# Tuning a nanobody against an Aeropyrum winged helix protein

The target is an ArnR1-like winged helix-turn-helix domain-containing protein from Aeropyrum: MARELENCMHVLRVVSILDGERMETIVNAAPAFGIGRGDINDCLGLLAASGLIRLCKGRVRITWSGREKLQRLLEGKLAPKGNSSRSST

The starting binder is a nanobody of 115 residues: QVQLVESGGGLVQAGGSLRLSCAASGFTSRIADTAWYRQAPGKEREWVAAILGFDSDTKYADSVKGRFTISRDNAKNTVYLQMNSLKPEDTAVYYCYVSTRDRYWGQGTQVTVSA

Predicted structure:
């Protein structure tokens, strides 16, 4: 359950970049983002059921809740690492 | 408030190169996903390339892969699109797009590739 949603956060990020694009466009772009076509379809369904995206008239849009969740995830990736302590690399 | 300013467009012959810039203010580009889109006359806007925040992973549409390179200079808060081996089909207005808590678009810069 948590792993399934976690695996779909990458897809949510793609939707945020391709916000408002046709479903076909997003599915066709999936390989460029390292996502299998089957995996992206499963994730779009889960994300829609979770209220993080909306499917409307053949287009896929990220919701306000989806942007908020994505932003919290990205902020978490930056905060725990302590960027100044790793500046030598 | 977020501002995006594109520059670097122009007229170039096929086979030539251009570098587009997207200078951002009001957010740190290191944490924002940035993409380039383009829109040719009579066509829908299409995604071209993206550079992901934090990891700096780069992604490309099939039509530009191997010819275009997206990059970021965090010190200048600027994202670049290096366009090589340009074709007339690359003629379009190029838009910078940033996805954060909301979505932001630049005003666009014209690229014209003559045969």
């Amino acid at each position: 359950m948590a792993r399934e949603l976690e695996n779909c956060m990458h897809v949510l990020r793609v939707v945020s970049i391709l916000d408002g694009e046709r479903m076909e466009t997003i599915v066709n772009a999936a390989p460029a983002f390292g996502i299998g076509r089957g995996d992206i379809n499963d994730c779009l369904g889960l994300l829609a059921a979770s209220g993080l995206i909306r499917l409307c008239k053949g287009r896929v849009r990220i919701t306000w809740s989806g942007r908020e969740k994505l932003q919290r995830l990205l902020e978490g990736k930056l905060a725990p690492k302590g960027n100044s302590s790793r500046s030598s690399t | 408030q977020v501002q995006l300013v594109e520059s670097g467009g122009g007229l170039v012959q096929a086979g030539g190169s251009l570098r587009l810039s997207c200078a951002a203010s009001g957010f740190t580009s290191r944490i924002a996903d940035t993409a380039w889109y383009r829109q040719a006359p009579g066509k829908e806007r299409e995604w071209v390339a993206a550079i992901l925040g934090f990891d700096s992973d780069t992604k490309y549409a099939d039509s530009v892969k191997g010819r275009f390179t997206i990059s970021r200079d965090n010190a200048k808060n600027t994202v670049y699109l290096q366009m090589n081996s340009l074709k007339p089909e690359d003629t379009a207005v190029y838009y910078c797009y940033v996805s954060t808590r909301d979505r932001y678009w630049g005003q666009g810069t014209q690229v014209t590739v003559s045969a």

Numbering runs sequentially along each chain and follows no antibody scheme. The site is mostly helical. The target's Arg13, Ser16 and Ile17 meet the binder's CDR loops, while its Leu18, Ala29, Ala32 and Phe33 form a nonpolar patch under the binder's framework residue Trp47. The CDR loops also reach target Arg67, Gln71 and Leu78, and the target's loops offer salt bridges through Asp19 and Arg59.

Each step makes one mutation in the running best, which at first is the starting binder. All structures and changes in binding are predictions, not measurements.

Step 1. L52R replaces a CDR2 leucine that rests against target Arg13. Should this mutation be made, recognition of the target is predicted to deteriorate sharply, so leucine stays. The variant cannot be placed reliably on the target, leaving no contacts to interpret. Repulsion between the new arginine and Arg13 is one plausible cause, and added bulk is another.

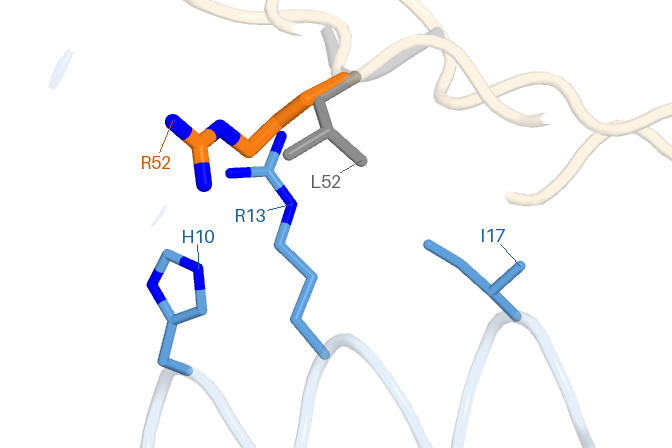
L52R is laid onto the earlier design's pose, with the old side chain gray, the new one orange, and target His10, Arg13 and Ile17 blue. Each close-up shows one of several predicted models, with close polar atoms joined by dashes; the text follows the consensus of the predictions, so the two can differ.

Step 2. L52I exchanges the same leucine, beside target Arg13, for its isomer. Introduced into this binder, it is a predicted setback for binding and is dropped. Isoleucine gives up the Arg13 contact and only grazes target Ile17 and Phe33. Binder Trp47 loses its packing against target Ala29 and Ala32, although binder Lys59 picks up Ala32. Shape seems to matter here, since the two side chains differ only in where they branch.

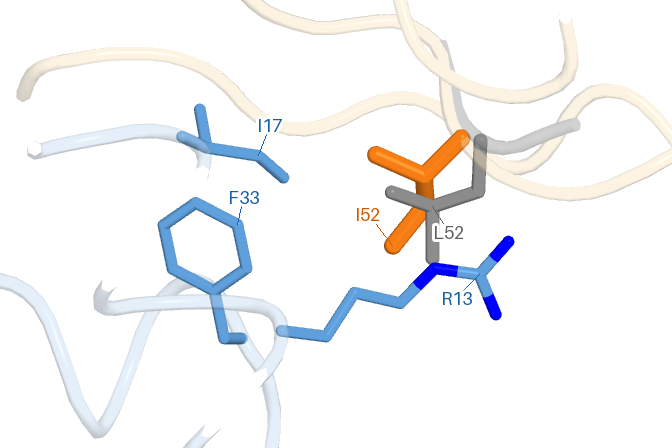
L52I is shown with target Arg13, Ile17 and Phe33.

Step 3. T100G removes the side chain of a CDR3 threonine whose backbone hydrogen-bonds to target Arg67. Judged against the running best, the variant's modelled hold on the target is firmer, and T100G is carried forward. Glycine only brushes target Arg67 and Gln71, while binder Tyr37 gains contact with target Glu21. These contacts do not clearly explain the gain, though glycine may let the loop settle with less strain.

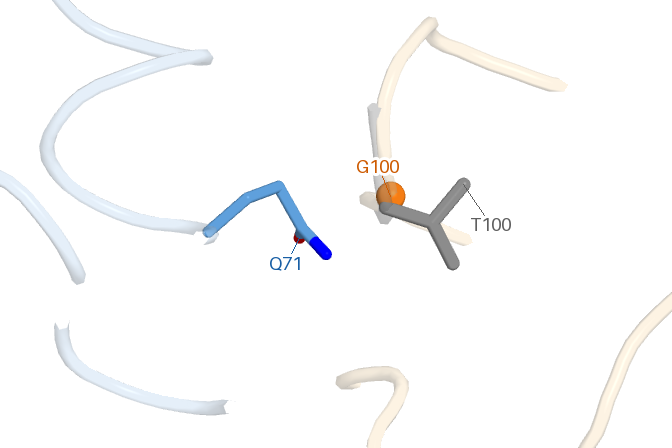
T100G is shown with target Gln71.

Step 4. Y97R replaces a CDR3 tyrosine that lies against target Ile17 and hydrogen-bonds to the backbone of target Ser16. With this mutation, recognition is expected to deteriorate greatly, so tyrosine stays. Arginine bonds to the backbone of target Ile17 and Asp19 and forms a salt bridge with Glu21. However, binder Ile31 leaves target Leu78, binder Glu44 loses its salt bridge to target Arg59, and binder Ser99 loses a hydrogen bond to Ser16. The new polar contacts probably cost more elsewhere than they supply.

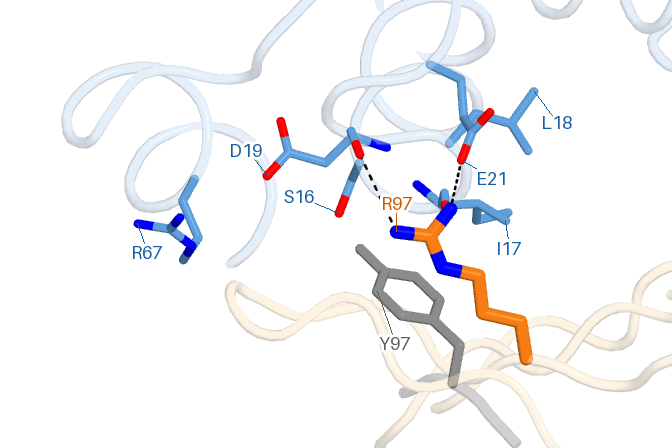
Y97R is shown with target Ser16, Ile17, Asp19 and Glu21.

Step 5. S99P replaces a CDR3 serine that nestles against target Ser16 and hydrogen-bonds to its backbone, its side chain and target Arg67. In this binder, the mutation is computed to be roughly neutral for binding, and it is not kept. Proline cannot make those bonds, but it packs against target Ser16 and Ile17, and the backbone of binder Arg101 now bonds to Arg67. These gains may offset the losses, which include Arg101's salt bridge to target Glu75.

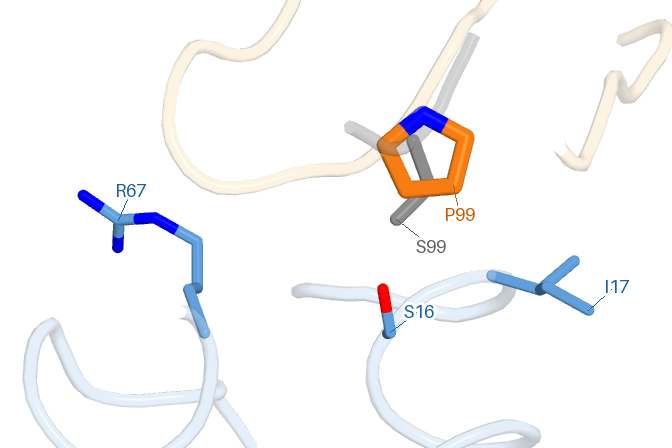
S99P is shown with target Ser16, Ile17 and Arg67.

Step 6. L52G strips away the leucine side chain that leans on target Arg13. Compared with the running best, the variant's predicted hold is looser, so leucine remains. Glycine hardly reaches Arg13. Binder Asp55 gains a salt bridge to that arginine and binder Ile31 meets target Glu75, but these apparently do not replace the leucine's packing.

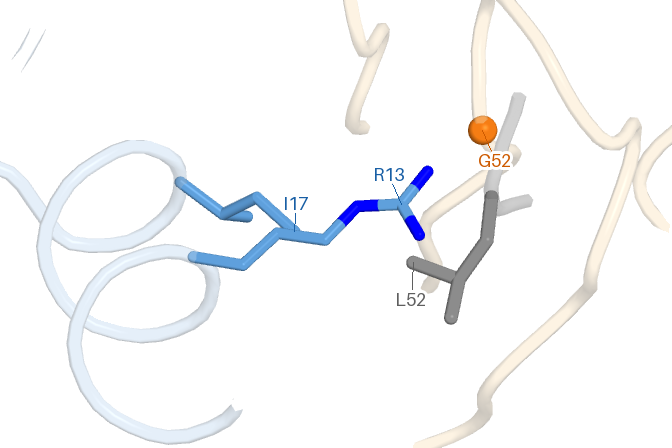
L52G is shown with target Arg13 and Ile17.

Step 7. K59W puts a large aromatic ring in place of a CDR2 lysine that lies against target Phe33. Should it be made, recognition is predicted to deteriorate, and the mutation is set aside. Tryptophan touches both Ala32 and Phe33 on the target, and binder Arg103 adds packing against target Asp19. The contacts alone do not explain the decline.

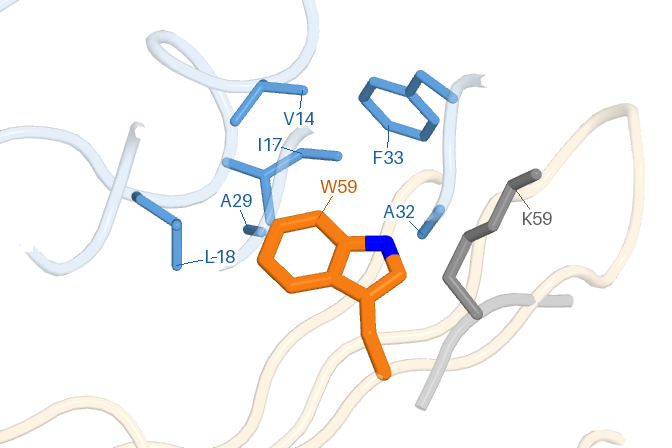
K59W is shown with target Leu18, Ala29, Ala32 and Phe33.

Step 8. S99V swaps the serine that bonds to target Ser16 and Arg67 for a small nonpolar residue. Introduced here, it is a setback for modelled binding and is dropped. Valine still touches Ser16 but makes none of the hydrogen bonds. Binder Tyr37 and Arg101 also lose their contacts with target Glu21 and Glu75, respectively. Unlike proline, valine brings no substitute bond to Arg67, which may account for the difference.

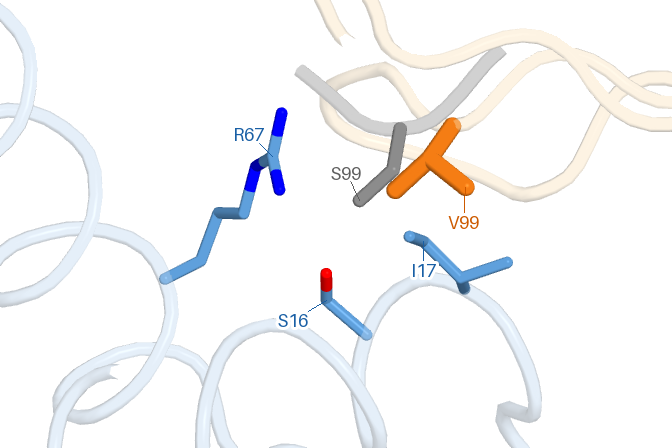
S99V is shown with target Ser16, Ile17 and Arg67.

Step 9. Y97V shrinks the tyrosine that contacts target Ser16 and Ile17. Judged against the running best, the variant's computed hold is neither firmer nor looser, and tyrosine is retained. Valine makes no lasting contact with the target, and binder Ser99 loses bonds to target Ser16 and Arg67. Meanwhile, binder Arg103 gains hydrogen bonds to the backbone of target Ile17 and Asp19. It may compensate by using the vacated space, which an arginine at position 97 would occupy.

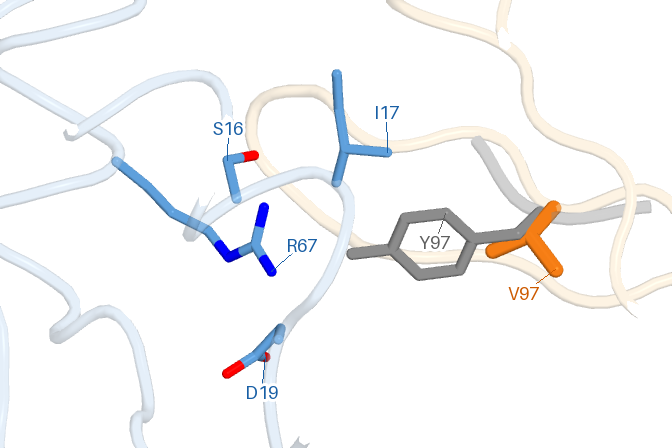
Y97V is shown with target Ser16, Ile17, Asp19 and Arg67.

Step 10. L52Y puts an aromatic side chain where leucine meets target Arg13. If it is made, recognition is expected to deteriorate severely, so leucine stays. No dependable model of the complex emerges. Since tyrosine and arginine both fare so poorly, the position may lack room for anything much longer than leucine.

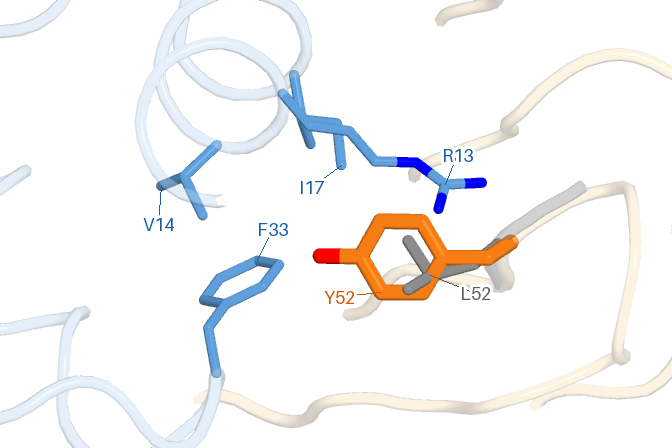
L52Y is laid onto the earlier design's pose, with target Arg13, Val14, Ile17 and Phe33.

Step 11. F54G removes a CDR2 phenylalanine ring that sits against target Lys77 and Leu78. Introduced into this binder, it is a predicted improvement for binding and joins T100G in the running best. Glycine only skims Leu78, while binder Ile31 gains packing against target Leu74. Losing the ring may let CDR1 fit better against that helix, or glycine may simply suit the bend of CDR2.

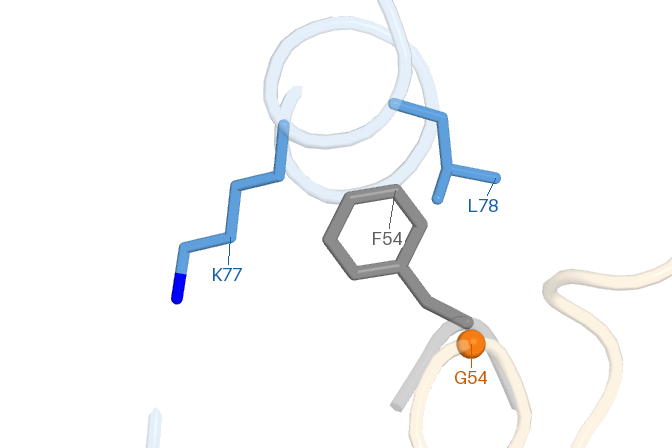
F54G is shown with target Lys77 and Leu78.

Step 12. S99T adds a methyl group to the serine that bonds to target Ser16 and Arg67. Set against the running best, the variant's modelled hold is firmer, and S99T is carried forward. Threonine preserves the serine's hydrogen bonds and also packs against target Ile17. The likely benefit is extra nonpolar contact at no cost to the polar network.

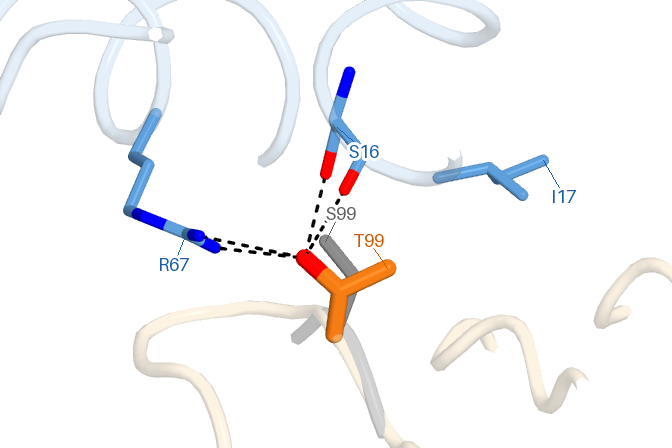
S99T is shown with target Ser16, Ile17 and Arg67.

Step 13. T99V replaces the hydroxyl of that threonine, which contacts target Ser16, Ile17 and Arg67, with a methyl group. Should this be done, recognition is predicted to deteriorate sharply, so threonine stays. Valine retains the packing against Ser16 and Ile17 but loses the hydrogen bonds. Because the two residues have nearly the same shape, the comparison points to the hydroxyl as a major contributor.

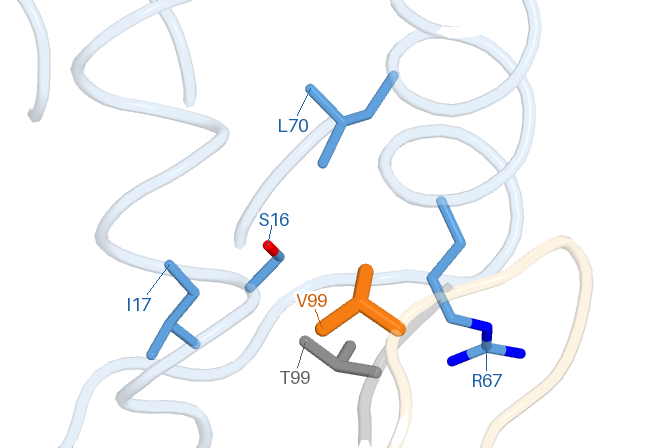
T99V is shown with target Ser16, Ile17, Arg67 and Leu70.

Step 14. K59I exchanges the lysine beside target Phe33 for a shorter, branched, nonpolar residue. In this binder, it is a large setback for computed binding and is discarded. Isoleucine touches target Val14 and Phe33, and binder Leu52 and Asp57 also meet Phe33. Binder Trp47, however, trades target Ala32 and Phe33 for Thr25, and binder Ile31 loses target Glu75. The mutation may disturb how the framework sits on the nonpolar patch.

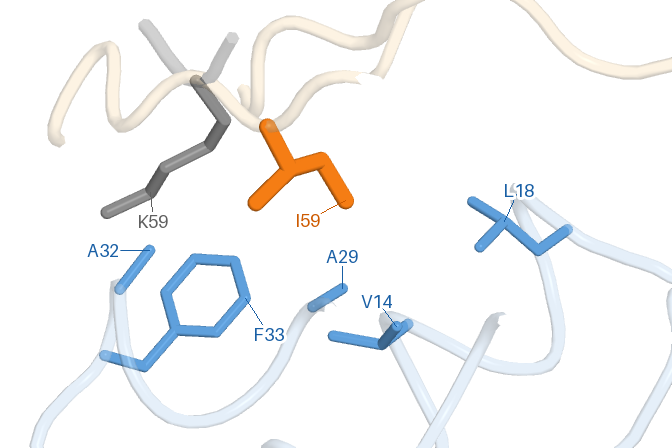
K59I is shown with target Val14, Leu18, Ala32 and Phe33.

Step 15. G100S adds a small polar side chain to the glycine, whose backbone bonds to target Arg67 in the current running best. The variant's predicted hold is about as firm as before, and glycine is kept. Serine maintains the bond to Arg67, although binder Thr99 loses its bond to the backbone of target Ser16. Position 100 appears to act through its backbone and to tolerate a small side chain.

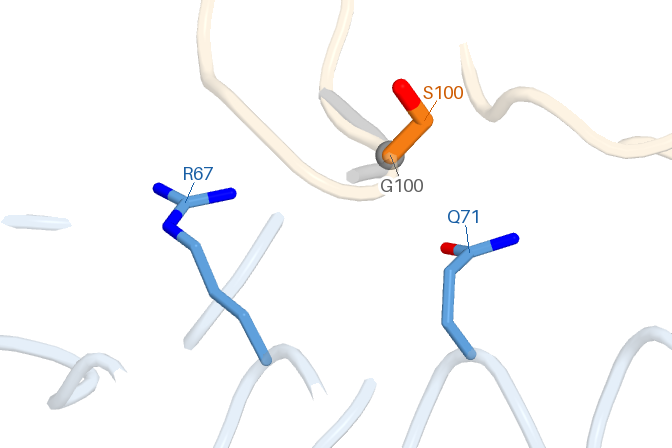
G100S is shown with target Arg67 and Gln71.

Step 16. T99Q substitutes a longer polar residue for the threonine that engages target Ser16, Ile17 and Arg67. With this mutation, recognition is expected to deteriorate greatly, so threonine remains. Glutamine lies against Ser16 and Arg67 without hydrogen-bonding to either, and the Ile17 contact disappears. Binder Arg103 no longer sits near the like charge of target Arg61, but that apparently helps too little. Glutamine's polar end probably extends too far to take the hydroxyl's place.

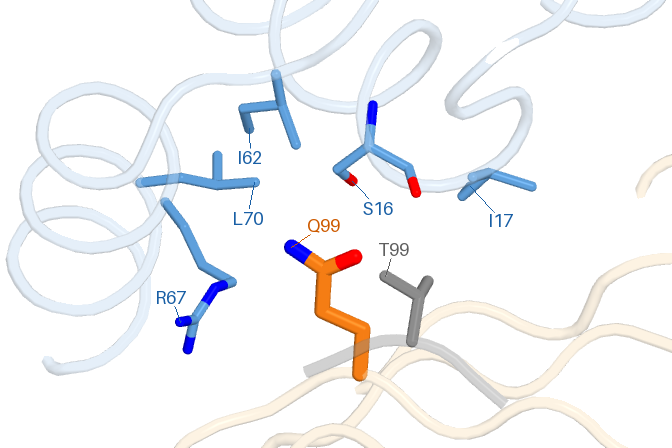
T99Q is shown with target Ser16, Ile17, Ile62, Arg67 and Leu70.

The best design overall carries T100G, F54G and S99T: QVQLVESGGGLVQAGGSLRLSCAASGFTSRIADTAWYRQAPGKEREWVAAILGGDSDTKYADSVKGRFTISRDNAKNTVYLQMNSLKPEDTAVYYCYVTGRDRYWGQGTQVTVSA

It is predicted to bind far better than the starting nanobody, and its interface is modelled with confidence.

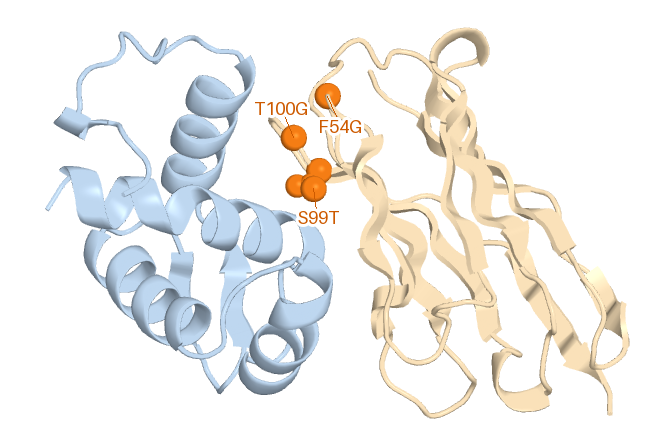
The whole final complex is shown with the target pale blue, the binder pale orange, and the side chains that differ from the start as orange spheres.

The predictions favor a binder that combines hydrogen bonds and close packing around target Ser16, Ile17 and Arg67. Threonine at binder position 99 supplies both. Valine and glutamine do poorly there, while proline only matches serine, apparently with help from its neighbors. At binder position 97, tyrosine and valine are both acceptable, but arginine is strongly disfavored.

Against target Arg13, the predictions prefer leucine at binder position 52 to isoleucine or glycine, and especially to arginine or tyrosine. Against target Phe33, they prefer the binder's flexible Lys59 to tryptophan or isoleucine, despite the nonpolar surface. Less bulk is favored at binder positions 54 and 100, with glycine at both and serine about as good at 100.

The final model also has salt bridges from binder Asp33 to target Arg13, from binder Glu44 to target Arg22 and Arg59, and from binder Arg103 to target Asp19. Binder Tyr37 bonds to the backbone of target Ile17, and binder Trp47 covers the nonpolar patch. These binder positions are untested, so their individual worth is unknown. Overall, the predictions favor side chains that fit within the existing contacts, and they caution against adding bulk or charge merely to touch more of the target.